The target was a fungal-type protein kinase domain-containing protein from Agaricomycetes, possibly a single domain of it: MPYNATIKEEAQYARSLGDGATEDKFHATYSAILTTWFPSDKGYIIDHQVMGEGGKPEYIIVRHAGGKRNPLLIVELKRPSKWNDAGKKEVLSDLTTYIEGRFDLTQYNTIYGLGGIGLNWMVCKMEKSGQHVPQTILGWRADISSDQSYTDFAEVADKIYHIQ

The starting design was a 76-residue minibinder: MTPAERFRRRLRRALADGDRRRVRAYIHFLDELGPPDPGGLTSEELLALYDAGPAPSEELVELAAAEFERRRRARQ

In silico complex, binder last:
Amino acid sequence: MPYNATIKEEAQYARSLGDGATEDKFHATYSAILTTWFPSDKGYIIDHQVMGEGGKPEYIIVRHAGGKRNPLLIVELKRPSKWNDAGKKEVLSDLTTYIEGRFDLTQYNTIYGLGGIGLNWMVCKMEKSGQHVPQTILGWRADISSDQSYTDFAEVADKIYHIQ
Amino acid sequence: MTPAERFRRRLRRALADGDRRRVRAYIHFLDELGPPDPGGLTSEELLALYDAGPAPSEELVELAAAEFERRRRARQ
Repeated sequence: MPYNATIKEEAQYARSLGDGATEDKFHATYSAILTTWFPSDKGYIIDHQVMGEGGKPEYIIVRHAGGKRNPLLIVELKRPSKWNDAGKKEVLSDLTTYIEGRFDLTQYNTIYGLGGIGLNWMVCKMEKSGQHVPQTILGWRADISSDQSYTDFAEVADKIYHIQ
Repeated sequence: MTPAERFRRRLRRALADGDRRRVRAYIHFLDELGPPDPGGLTSEELLALYDAGPAPSEELVELAAAEFERRRRARQ
């Protein structure tokens, strides 16, 4: 039921690198967790974007349905040193921009955003027909690999599975 | 309003606001639509034009919107 030992070990490794760790040290952890909830045999693709100069979300979760690649979840990561009020606002601002631009690619009214700063994570959603203001679904949680986060993510994933 | 008109409006606003993060985000969105045709511009080339100019210009907006429209049509 919880994340397997390999995922937890990878998360612990990333944490052990300290607050000076760069964002890329967390890619394996988040990739493994996203694969747990959005595997290809359920119709999902995890589109990992090239790290670099900014302007691209870290991951885009796509569902192939109705002959289209529908983006459902946008993931943005920041390094642990961004764990402060400014970094939290920056993540949310980036998610807002990335989601807004992709409403023209989806058949659906809703796209979710997942923000990560180190192992700390949150979830929001935005609606195409709304004011393009992110609505918090899950406030910041301390450790995406924890048993409680597994339970929390299961609830969020269920909402994402039912986007129509 | 068409998707290209929406893209143009968003990019123009980001340029007018001096918001480099949003400009880069909208230009990189072109990568989601597909590669350029052989005479077209890559997102990197569009960003190079952005970085080279002393101020935002309507030329950049029109070049990016043209790429947006071409790539959207190619997806059909």

The site combined a helical stretch of the target, from Glu90 to Leu105, with a loop from Glu53 to Lys56. Its middle offered uncharged surface at Gly55, Thr97, Tyr98 and Gly101, with charged residues around it. Binder helix 2 made most of the contacts, while helix 1 reached the target's Glu100 and Asp104. All structures and outcomes here were computed, not measured in an assay. Each step edited the running best, initially the starting design.

## Step 1: positions 21 and 24

Relative to the running best, changing arginine 21 to isoleucine and arginine 24 to glutamate made the predicted interaction weaker. In binder helix 2, Arg21 had formed salt bridges with the target's Glu90 and Asp94, and Arg24 had hydrogen-bonded to the backbone of target Glu53. Removing positive charge near these acids probably hurt. The variant could not be placed reliably and was dropped.

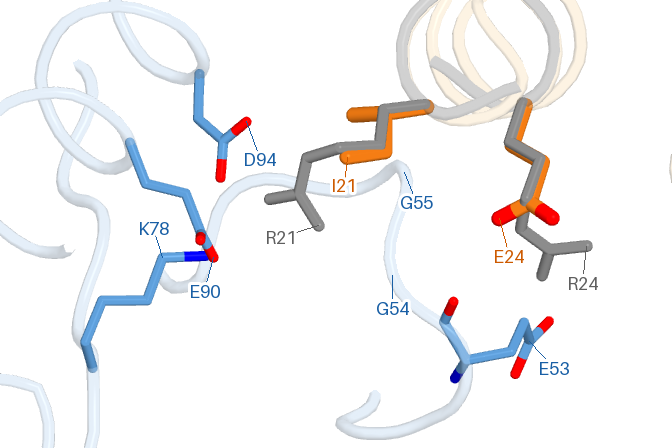
Arginine 21 to isoleucine and arginine 24 to glutamate, overlaid on the earlier pose, with old side chains gray, new ones orange and target residues, including Glu53, Glu90 and Asp94, blue. In every panel, a dashed line is a polar contact in that particular model; the description keeps to bonds found in a majority of the models.

## Step 2: position 21

As far as predicted binding went, arginine 21 to glutamate was detrimental. No dependable pose emerged, but an acid here would be expected to repel the target's Glu90 and Asp94, apparently outweighing any attraction to its Lys78. The binder kept Arg21.

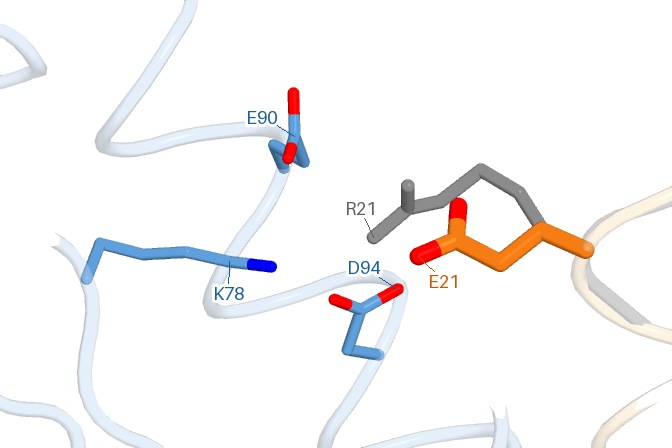
Arginine 21 to glutamate, overlaid on the earlier pose beside target Lys78, Glu90 and Asp94.

## Step 3: positions 26 and 29

Modeling suggested that, upon changing tyrosine 26 to histidine and phenylalanine 29 to aspartate, the binder lost affinity. Its Tyr26 had rested on target Thr97, and its Phe29 had covered target Gly101, Arg102 and Leu105. Burying a carboxylate in place of a ring may have been costly, though the pose was uncertain and neither edit was isolated. Both were discarded.

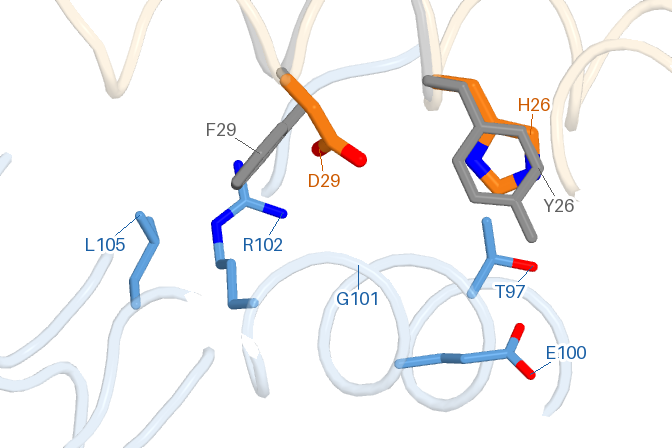
Tyrosine 26 to histidine and phenylalanine 29 to aspartate, overlaid on the earlier pose near target Thr97, Gly101 and Arg102.

## Step 4: positions 3 and 33

Compared with the running best, proline 3 to valine with leucine 33 to lysine weakened the modeled interaction. Binder Pro3, in helix 1, had only grazed target Asp104, as binder Leu33 had target Leu105. Such light contacts did not explain the loss, and the variant, which lacked a reliable pose, was set aside.

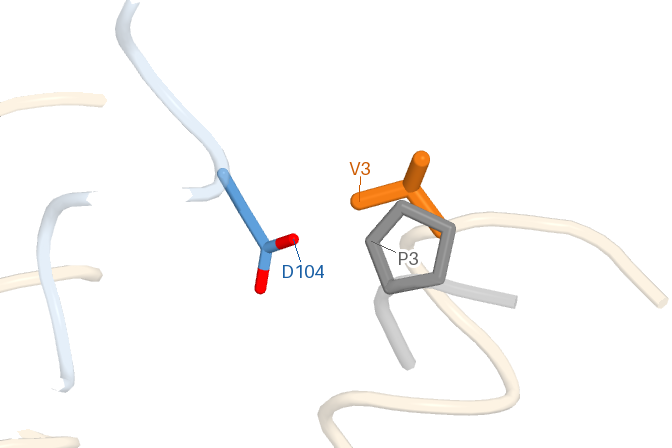
Proline 3 to valine, overlaid on the earlier pose beside target Asp104.

## Step 5: positions 22 and 32

For computed binding, arginine 22 to threonine with glutamate 32 to tryptophan was detrimental. Binder Arg22 had leaned on target Thr97, and binder Glu32 had made a salt bridge with target Arg102, which a neutral indole cannot replace. The new placement was doubtful, and the starting design remained the running best.

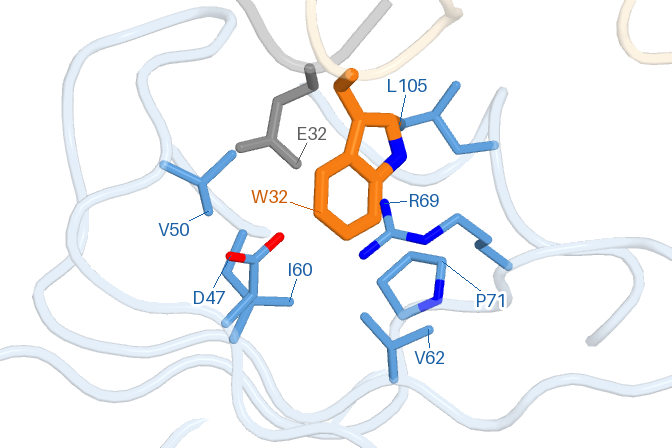
Glutamate 32 to tryptophan, with target Val50, Ile60, Val62 and Leu105.

## Step 6: position 29

Modeling suggested that, upon changing phenylalanine 29 to leucine, the binder gained a great deal of affinity. Leucine still lay against target Gly101 and Arg102, while target Leu105 now met binder Leu33 instead. Binder Arg24 gained a hydrogen bond to the backbone of target Gly54, and binder Asp31 settled against target Lys56, although binder Ala25 left target Gly55. The smaller hydrophobic side chain probably let helix 2 seat better. This became the running best.

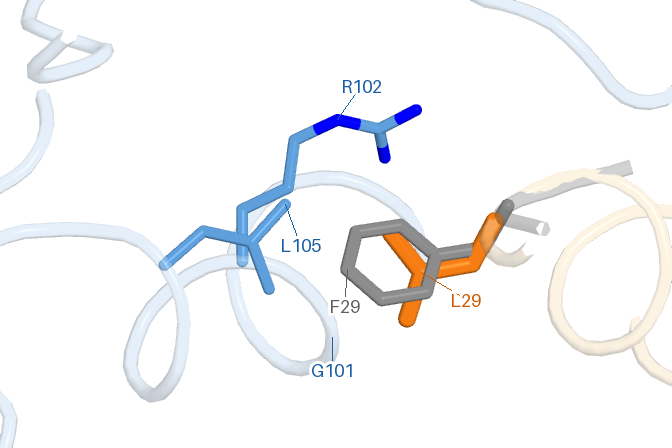
Phenylalanine 29 to leucine, with target Gly101, Arg102 and Leu105.

## Step 7: position 32

Relative to the running best, glutamate 32 to asparagine made the predicted interaction weaker. Packing and a salt bridge with target Arg102 gave way to a hydrogen bond, suggesting that a neutral amide was a poor substitute for the charge. The edit was dropped.

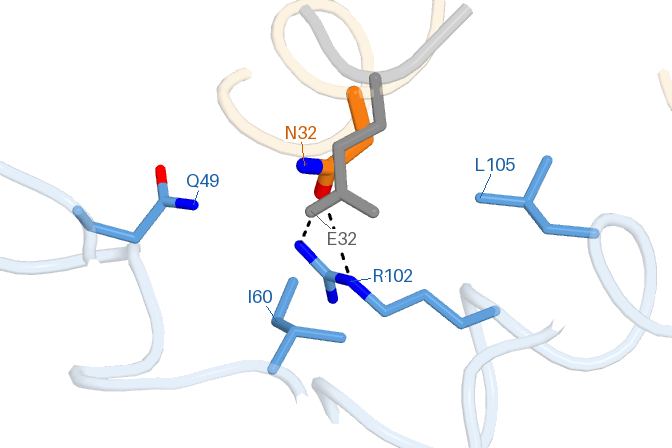
Glutamate 32 to asparagine, with target Gln49, Ile60 and Arg102.

## Step 8: positions 26 and 28

As far as modeled binding went, tyrosine 26 to alanine with histidine 28 to glutamate was severely detrimental. Alanine removed the ring that had covered target Thr97. Glutamate replaced a histidine lying against target Met51, Gly55 and Lys56, bringing negative charge toward a loop that already carried Glu53. Either could explain why no clear pose remained, and neither was kept.

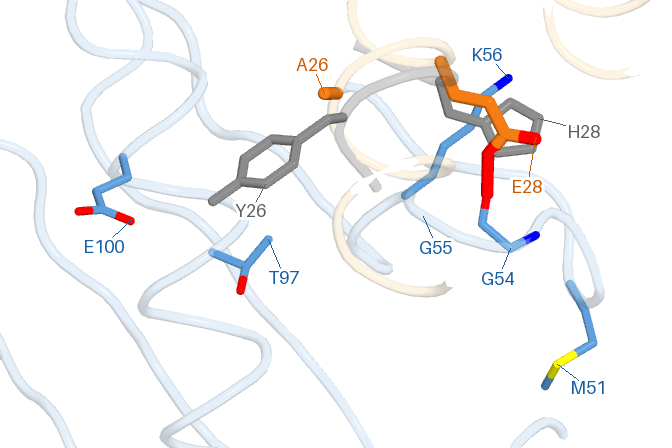
Tyrosine 26 to alanine and histidine 28 to glutamate, with target Met51, Lys56 and Thr97.

## Step 9: positions 21 and 28

Upon changing arginine 21 to phenylalanine and histidine 28 to serine, the binder gained predicted affinity. Its Phe21 gave up the salt bridges but lay against target Asp94, Thr97 and Tyr98, and no longer put a positive charge near target Lys78. Its Ser28 touched only target Lys56.

Binder Arg22 gained a hydrogen bond to target Thr97 and binder Ala25 returned to target Gly55, while binder Arg24 lost its bond to target Gly54. Aromatic packing plausibly outweighed the lost ion pairs, though this step did not separate the edits. Both were carried forward.

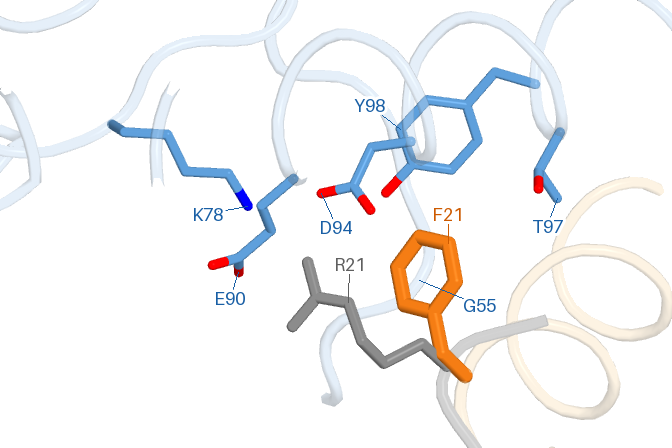
Arginine 21 to phenylalanine, with target Lys78, Glu90, Asp94, Thr97 and Tyr98.

## Step 10: positions 28 and 29

Against the running best, serine 28 to glutamate with leucine 29 to phenylalanine made the computed interaction much weaker. The serine had touched target Lys56, and the leucine target Gly101 and Arg102. Phenylalanine had already fared worse than leucine here, so its bulk was a likely contributor, and offering the lysine an acid brought no rescue. The variant had no trustworthy pose and was discarded.

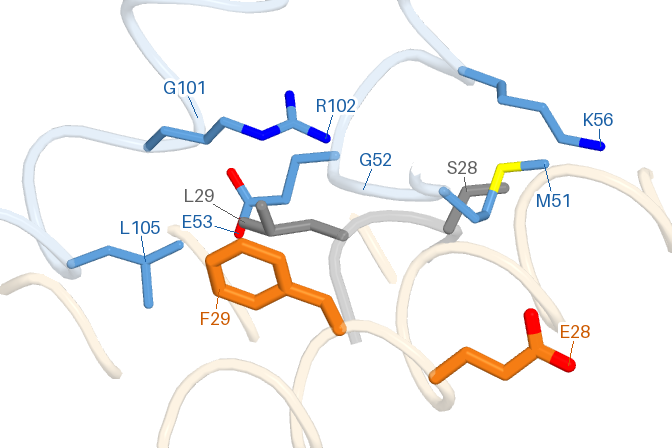
Serine 28 to glutamate and leucine 29 to phenylalanine, with target Glu53, Lys56, Gly101 and Arg102.

## Step 11: positions 25 and 31

For predicted binding, alanine 25 to serine with aspartate 31 to isoleucine was highly detrimental. Binder Ala25 had fitted against target Gly55 and Tyr98, where a hydroxyl might be hard to accommodate. Isoleucine could not reproduce the aspartate's salt bridge to target Lys56. With the pose unresolved, the blame could not be divided, and both edits were dropped.

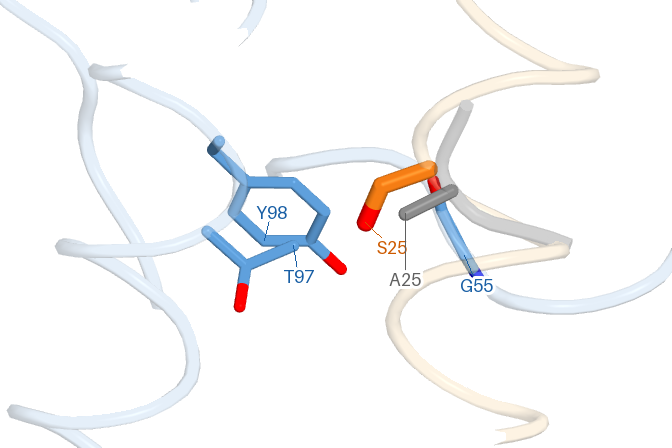
Alanine 25 to serine, overlaid on the earlier pose near target Gly55, Thr97 and Tyr98.

## Step 12: position 32

Modeling suggested that, upon changing glutamate 32 to glycine, the binder lost much of its affinity. The glutamate had touched target Ile60 and paired with target Arg102. Glycine offered neither contact and may also have loosened helix 2. No convincing pose was found, and the running best stood.

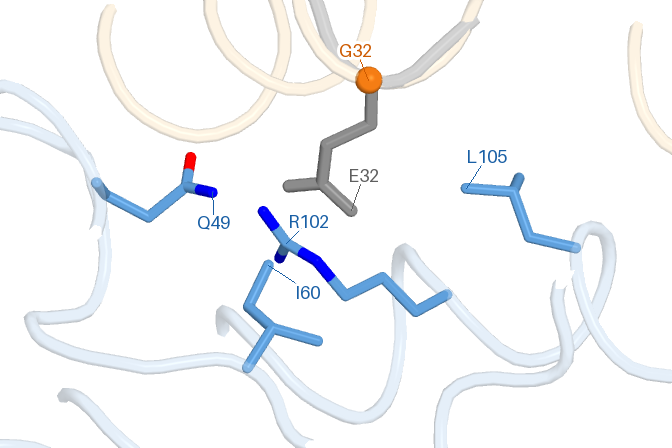
Glutamate 32 to glycine, overlaid on the earlier pose near target Ile60 and Arg102.

## Step 13: positions 26 and 75

Relative to the running best, tyrosine 26 to tryptophan with arginine 75 to tyrosine made the predicted interaction stronger. The larger ring at 26 kept target Thr97 and extended to Gly101, whose lack of a side chain can let a flat ring approach closely. In binder helix 4, Arg75 had brushed target Arg69 and Leu105, whereas Tyr75 made no consistent contact. Binder Ala25 lost touch with target Tyr98. The contacts pointed toward the tryptophan without isolating it, and both edits were kept.

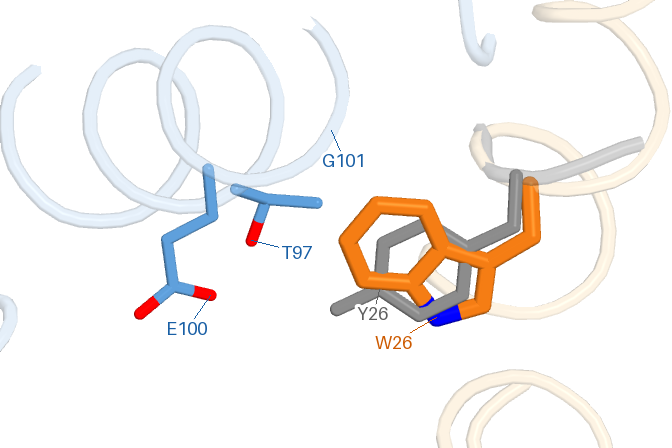
Tyrosine 26 to tryptophan, with target Thr97, Glu100 and Gly101.

## Step 14: positions 21 and 29

As far as computed binding went, phenylalanine 21 to arginine with leucine 29 to alanine was strongly detrimental. The pair removed the ring from target Asp94, Thr97 and Tyr98 and shortened the side chain facing target Gly101 and Arg102, probably undermining helix 2 in two places. The variant could not be positioned with confidence and was dropped.

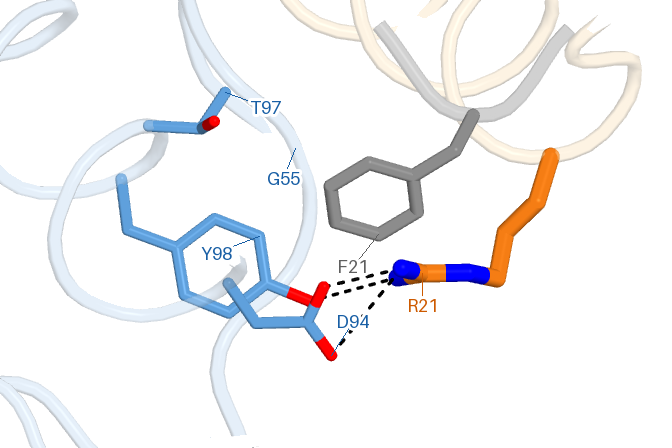
Phenylalanine 21 to arginine, with target Gly55, Asp94, Thr97 and Tyr98.

## Step 15: positions 6 and 21

Upon changing arginine 6 to lysine and phenylalanine 21 to asparagine, the binder lost a great deal of modeled affinity. Its Lys6, in helix 1, preserved the salt bridge to target Asp104. Its Asn21, however, lost the ring's packing and merely skimmed target Gly55, making it the likelier cause. Binder Ala25 regained target Tyr98 without making up the loss, and neither edit was kept.

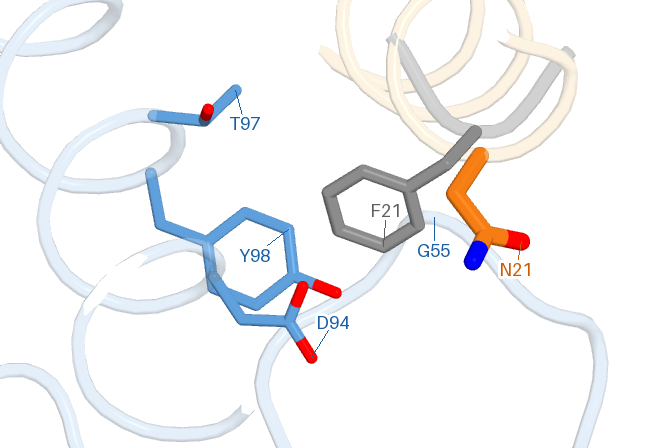
Phenylalanine 21 to asparagine, with target Gly55, Asp94, Thr97 and Tyr98.

## Step 16: position 21

Compared with the running best, phenylalanine 21 to arginine alone weakened the predicted interaction. Arginine recovered the salt bridges to target Glu90 and Asp94, but again sat near target Lys78 and abandoned Thr97 and Tyr98. Binder Arg22 lost its hydrogen bond to target Thr97. New contacts from binder Arg10, Ala25 and Trp26 to target His132, Tyr98 and Glu100, respectively, did not compensate, so the phenylalanine stayed. The loss was smaller than in step 14, implying that alanine at 29 had added its own cost.

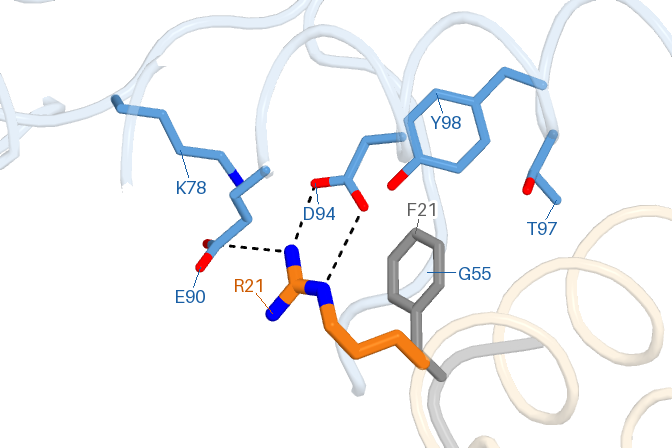
Phenylalanine 21 to arginine, with target Lys78, Glu90, Asp94 and Tyr98.

## Step 17: positions 24 and 76

For modeled binding, arginine 24 to glutamate with glutamine 76 to alanine was detrimental. Binder Arg24 had formed a salt bridge with target Glu53, whereas glutamate only grazed target Gly54 and Gly55. At the binder's terminus, Gln76 had faint contact with target Lys68 and Leu105, and alanine kept only the former. The charge reversal seemed the likelier cause, and both edits were discarded.

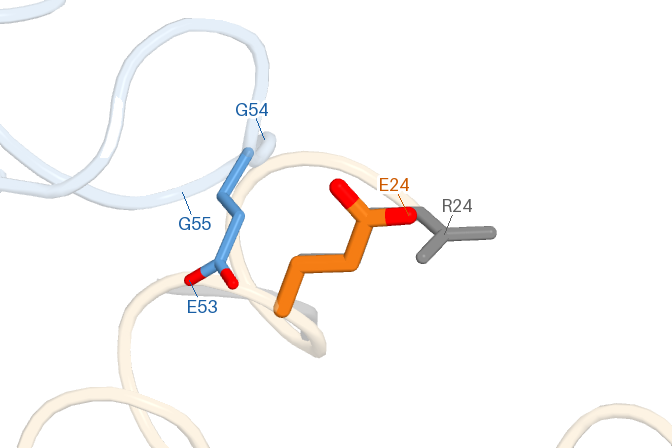
Arginine 24 to glutamate, with target Glu53, Gly54 and Gly55.

## Step 18: positions 32 and 72

Modeling suggested that, upon changing glutamate 32 to aspartate and arginine 72 to histidine, the binder gained affinity. The shorter acid held the salt bridge to target Arg102 and lay against target Leu105 rather than Ile60. In binder helix 4, His72 hydrogen-bonded to the backbone of target Asp104, which the arginine had scarcely reached. Binder Tyr75 now rested on target Leu105 and hydrogen-bonded to the backbones of that residue and target Arg69. Together the edits apparently let helix 4 engage, and both were kept.

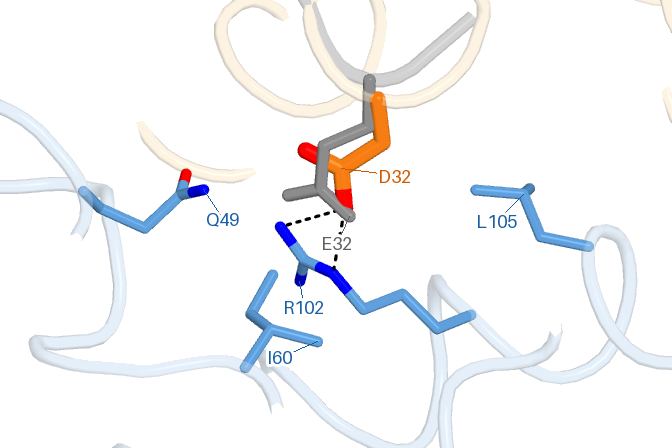
Glutamate 32 to aspartate, with target Ile60, Arg102 and Leu105.

## The overall best

The design from step 18 was the overall best, predicted to bind far better than the start: MTPAERFRRRLRRALADGDRFRVRAWISLLDDLGPPDPGGLTSEELLALYDAGPAPSEELVELAAAEFERRHRAYQ

It carried Phe21, Trp26, Ser28, Leu29, Asp32, His72 and Tyr75.

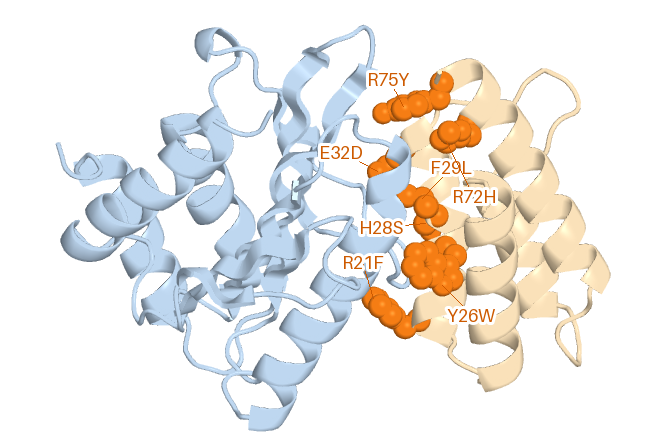
The whole final complex, with the target pale blue, the binder pale orange and side chains that differ from the start as orange spheres.

## What this target wanted

The predictions favored a hydrophobic center on binder helix 2. The clearest cases, each isolated by a single edit, were phenylalanine at 21, against target Asp94, Thr97 and Tyr98, and the medium-sized leucine at 29, against target Gly101 and Arg102. A broad ring at 26 and small side chains at 25 and 28 were supported only by paired edits.

Around that center, they favored complementary charges, above all an acid at binder position 32 facing target Arg102. The best design also paired binder Asp31 with target Lys56, binder Arg20 and Arg24 with target Glu53, and binder Arg6 and Arg10 with the target's acidic patch at Glu100 and Asp104. Binder His72 and Tyr75 extended the interface through hydrogen bonds to the target's backbone.

The predictions argued against charged or small polar residues at 21, phenylalanine, alanine or aspartate at 29, and glutamate at 24 or 28, though several of these were tried only in pairs. At 32 they favored keeping the negative charge, since every variant without it fared worse.